# Designing a minibinder against a DUF6702 family protein

The target was a DUF6702 family protein from Ekhidna sp.

Target sequence: MRKLISILLLSSFYFGFGHDIKMAMFEIYEGKSGLEMTVTVDKEDFYSALSEEFPTKIQEHEIRDLAFEYLESRVSIKVNGACTSFSIHEIESGDLNIHLKGSLNLEVDNVQKVTISNTCMIDLFEDHDNIVKLRLNDRNRSFRMHRNRTSTEAIY

Starting binder: MDEDEIDIFEYLEENLKGKDIEEQFEVFESFIKMIFANNSGEEIDDIKSAFEELLKKAKEQNSKELLKGYFKLLKKYGKAVLKERQ

All structures and outcomes were computed rather than measured, with binding judged by how a structure prediction model rated each variant's interface.

## 1. E5Q and I6Y

With the starting binder as the template, E5Q and I6Y made binding far less likely, by the model. Binder E5 had formed a salt bridge with target R141, while I6 had hydrogen-bonded backbone to backbone with target S142 and packed along that strand. The variant could not be placed reliably. Lost charge or aromatic bulk might have been responsible.

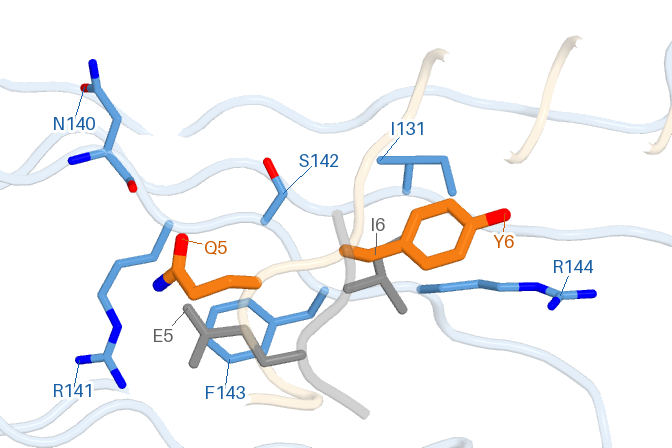
Changes E5Q and I6Y, with old side chains gray and new ones orange, beside target R141, S142, F143 and R144 in blue. Only one of the repeated predictions is pictured each time, with dashes for its possible hydrogen bonds; a bond that most other predictions lack is treated as absent in the text.

## 2. V27I and M34K

The variant carrying V27I and M34K was predicted to be about as likely to bind, and the template stayed. Binder I27 retained valine's contact with target I21. In a shifted pose, K34 lost methionine's packing against target T40 and V41 but gained a hydrogen bond to the target M23 backbone, perhaps an even exchange.

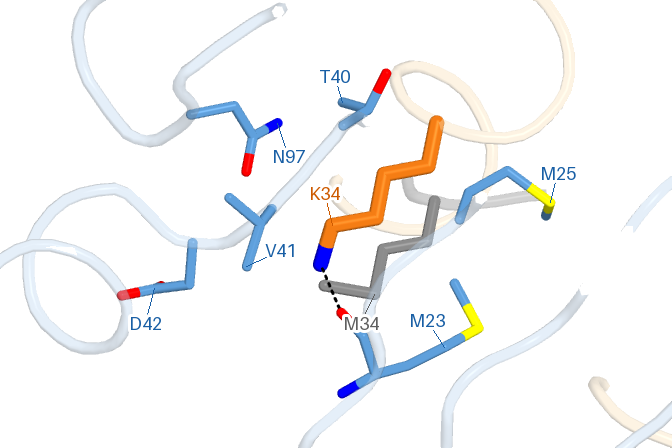
Change M34K with target M23, T40 and V41.

## 3. E52Y and E53S

Introducing E52Y and E53S left the modelled likelihood of binding essentially unchanged, and neither was adopted. These positions in the binder's third helix made no lasting target contact before or after. The pose moved, bringing binder Y11 against target I21 and binder A37 against target T40, without evident benefit.

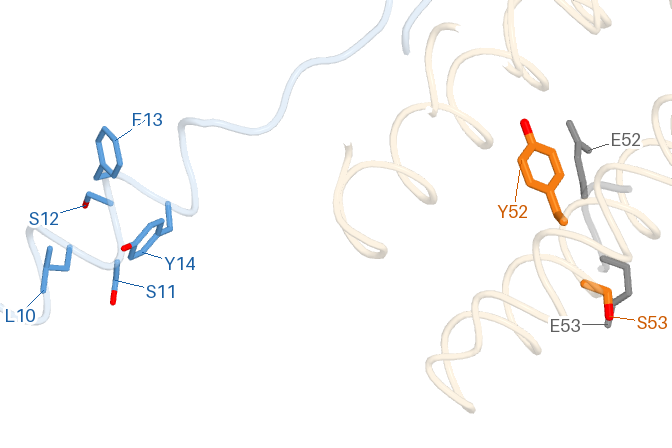
Changes E52Y and E53S with target residues L10 through Y14.

## 4. E5D and I35F

With E5D and I35F, the model found binding far less likely and offered no dependable complex. Aspartate kept the charge at binder position 5 but might have been too short to reach target R141. Alternatively, phenylalanine might have crowded the site where the binder's I35 backbone had hydrogen-bonded to target K133.

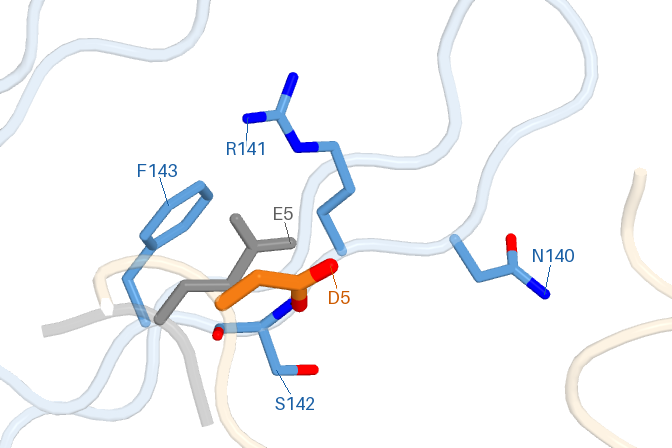
Change E5D with target R141 and F143.

## 5. K33R and M34I

Together, K33R and M34I made the design more likely to bind, by the model, and it became the template. Binder K33 had only grazed target N97. Arginine, whose guanidinium group can serve several partners at once, formed a salt bridge with target D42 and hydrogen bonds with target N97 and the L96 backbone. Binder I34 stayed against target M23 and T40 and exchanged V41 for A24. Either change could have contributed.

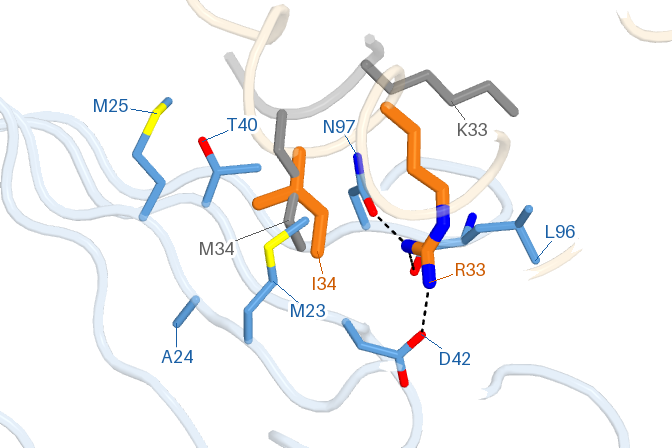
Changes K33R and M34I with target M23, A24, T40, D42, L96 and N97.

## 6. K19R and E84Y

The model rated the K19R and E84Y variant less likely to bind than the new template. Neither binder loop position had engaged the target consistently. Afterward, R19 merely brushed target H19 and Y84 still had no stable partner, so the contacts did not explain the decline.

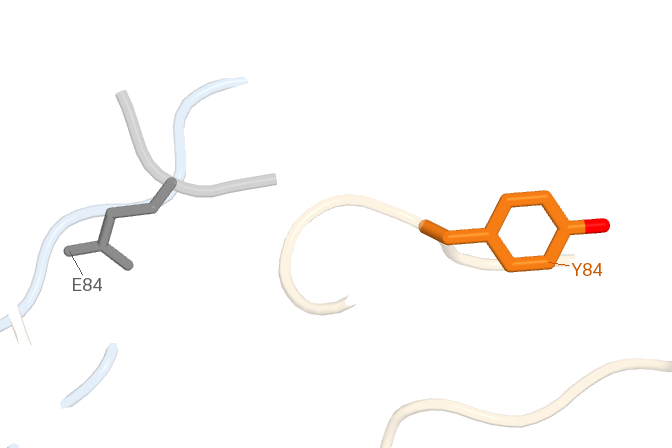
Change E84Y, with the old binder overlaid on the new pose and no target residue near enough to draw.

## 7. K19N and E84Y

Pairing K19N with E84Y made predicted binding far less likely, with no trustworthy pose. Because the preceding variant shared Y84, the steeper fall pointed to asparagine being less suitable than arginine at binder position 19. Positive charge there might have mattered, although the template's K19 had no persistent target contact.

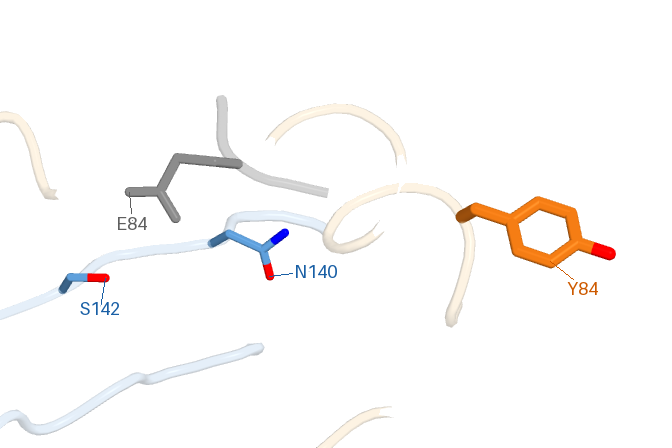
Change E84Y, overlaid on the template's pose, with target N140 and S142.

## 8. E5K and R33L

After E5K and R33L, binding was far less likely according to the model, and the binder's placement was uncertain. Lysine put a positive charge where glutamate had paired with target R141. Leucine could not reproduce arginine's salt bridge to target D42 or its side-chain hydrogen bonds. Two separate polar anchors had plausibly been disrupted together.

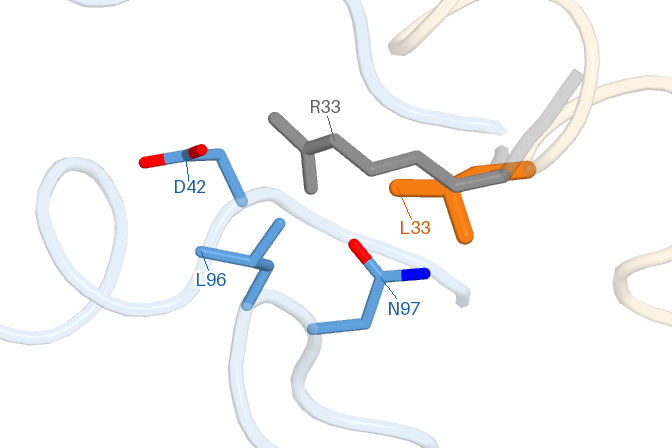
Change R33L, overlaid on the template's pose, with target D42, L96 and N97.

## 9. D4G and N15K

The D4G and N15K variant was predicted to be more likely to bind and replaced the template. Binder G4 gave up aspartate's interactions with target R149 and T152 but kept the backbone hydrogen bond to target R144. Glycine's flexibility perhaps enabled the new hydrogen bonds from binder D2 and E3 to target I155 and T152, respectively. Binder position 15 traded packing against target I21 for a salt bridge with target D129, despite the like charge of R144 nearby. The two effects could not be separated.

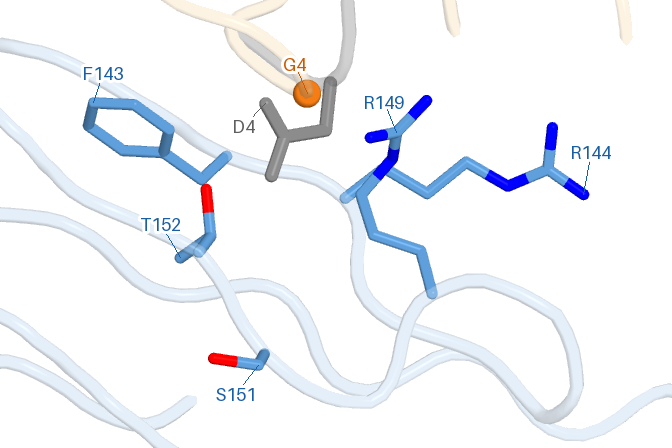
Change D4G with target R144, R149 and T152.

## 10. R33K and G69A

Binding became less likely, by the model, with R33K and G69A. Binder R33 had formed salt bridges with target D20 and D42 and hydrogen bonds with L96 and N97, whereas lysine scarcely reached N97. Binder position 69 remained outside the interface. The loss of arginine was therefore the likelier cause, suggesting that positive charge alone was insufficient.

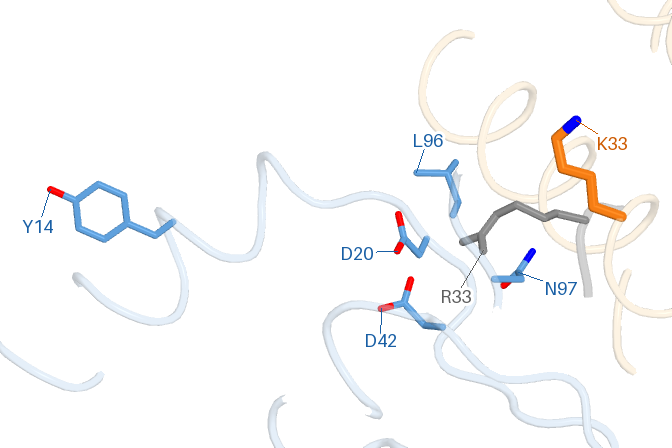
Change R33K with target D20, D42, L96 and N97.

## 11. G4F and I6N

Combining G4F with I6N gave a variant the model considered far less likely to bind and could not position with confidence. Binder G4 and I6 had made backbone hydrogen bonds with target R144 and S142. Phenylalanine might have hindered that pairing, or polar asparagine might have failed to replace isoleucine's packing along the target strand.

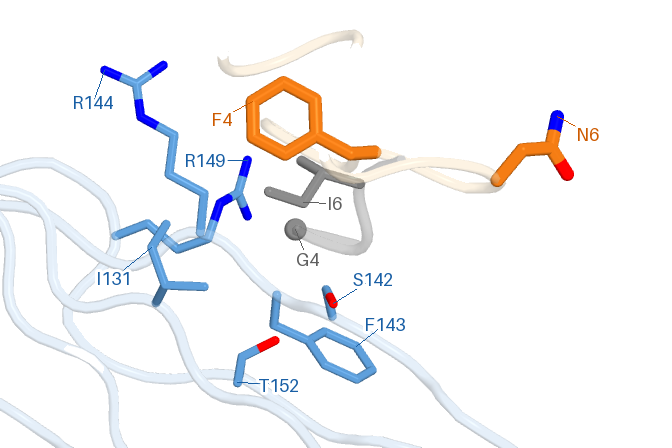
Changes G4F and I6N, overlaid on the template's pose, with target S142, F143 and R144.

## 12. I8V and I34M

Changes I8V and I34M lowered the predicted likelihood of binding. Binder position 8 only skimmed target I131 and S142 with either residue. Binder M34 reached target D42 but lost isoleucine's contacts with A24 and M25, and binder R33 lost its hydrogen bond to target L96. The compact, branched isoleucine probably fitted better, although an effect of I8V could not be excluded.

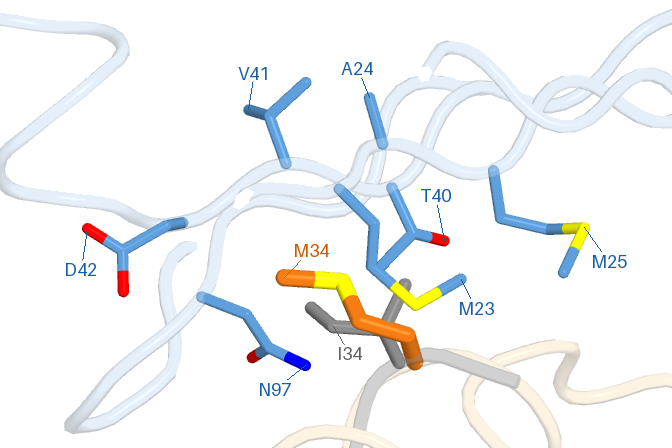
Change I34M with target M23, A24, M25 and D42.

## 13. I35S and E52S

By the model, I35S and E52S left the design about as likely to bind, so the template was retained. Binder I35 had rested against target M23 and I131, while the smaller serine made only glancing contacts. Binder Y11 gained packing against target M23, possibly compensating. Binder position 52 again had no regular partner.

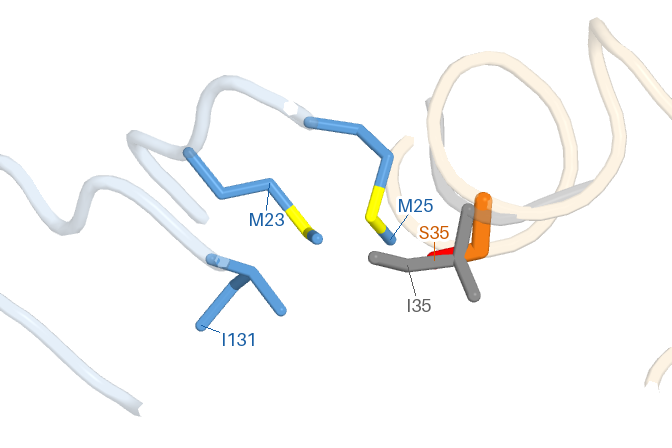
Change I35S with target M23, M25 and I131.

## 14. G4D and I34F

A variant with G4D and I34F came out less likely to bind in the prediction. Binder D4 recovered its contacts with target R149 and T152, but binder D2 let go of target R141 and I155. Like methionine, F34 missed target A24 and M25. Either loss could have accounted for the result.

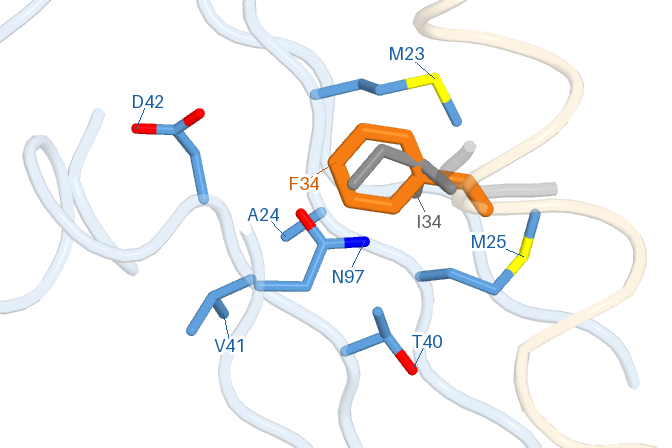
Change I34F with target M23, A24, M25, T40 and V41.

## 15. S30T and E53Y

With S30T and E53Y, the model judged binding more likely, and both changes were kept. Binder S30 had hydrogen-bonded to target D20; threonine, with its extra methyl group, instead nestled against the hydrophobic target residues I21 and M23. Binder position 53 still made no sustained contact, so T30 was the more plausible contributor, though it was not tested alone.

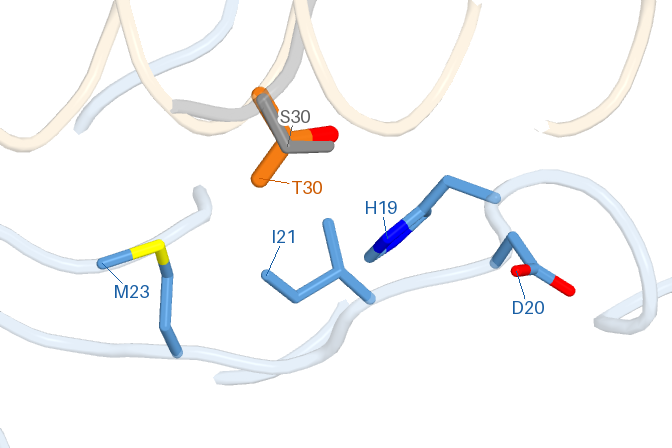
Change S30T with target D20, I21 and M23.

## The final design

The best design carried D4G, N15K, S30T, K33R, M34I and E53Y. It was predicted to be far more likely to bind than the starting binder, with a confidently modelled interface.

Final binder: MDEGEIDIFEYLEEKLKGKDIEEQFEVFETFIRIIFANNSGEEIDDIKSAFEYLLKKAKEQNSKELLKGYFKLLKKYGKAVLKERQ

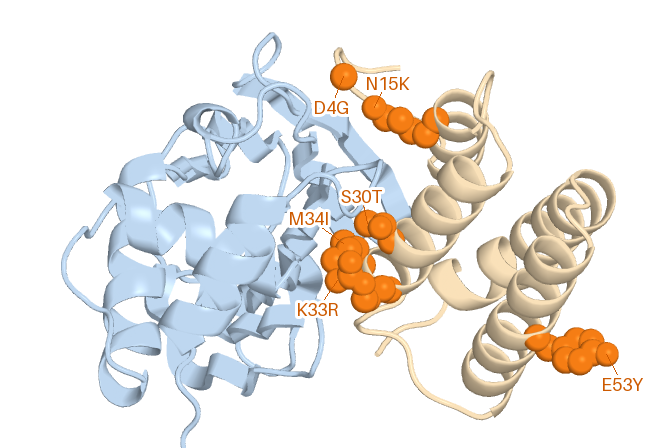
The final complex, with the target pale blue, the binder pale orange and side chains differing from the start as orange spheres.

## What the predictions favored

Because changes came in pairs, preferences for single residues remained inferences. Along the target strand from R141 to R144, the predictions favored a binder loop with flexible G4, acidic E5 and hydrophobic I6. On the first helix, binder Y11, which was never varied, and K15 engaged target D129.

On the second helix, the predictions favored compact, branched T30 and I34 against the target's hydrophobic stretch from I21 to M25, and arginine at position 33 for target D42, L96 and N97. Binder position 35 tolerated serine, and positions 52 and 53 tolerated varied side chains.

The predictions argued against replacing binder E5, I6 or R33, against methionine or phenylalanine in place of I34, and against combining E84Y with K19R or K19N.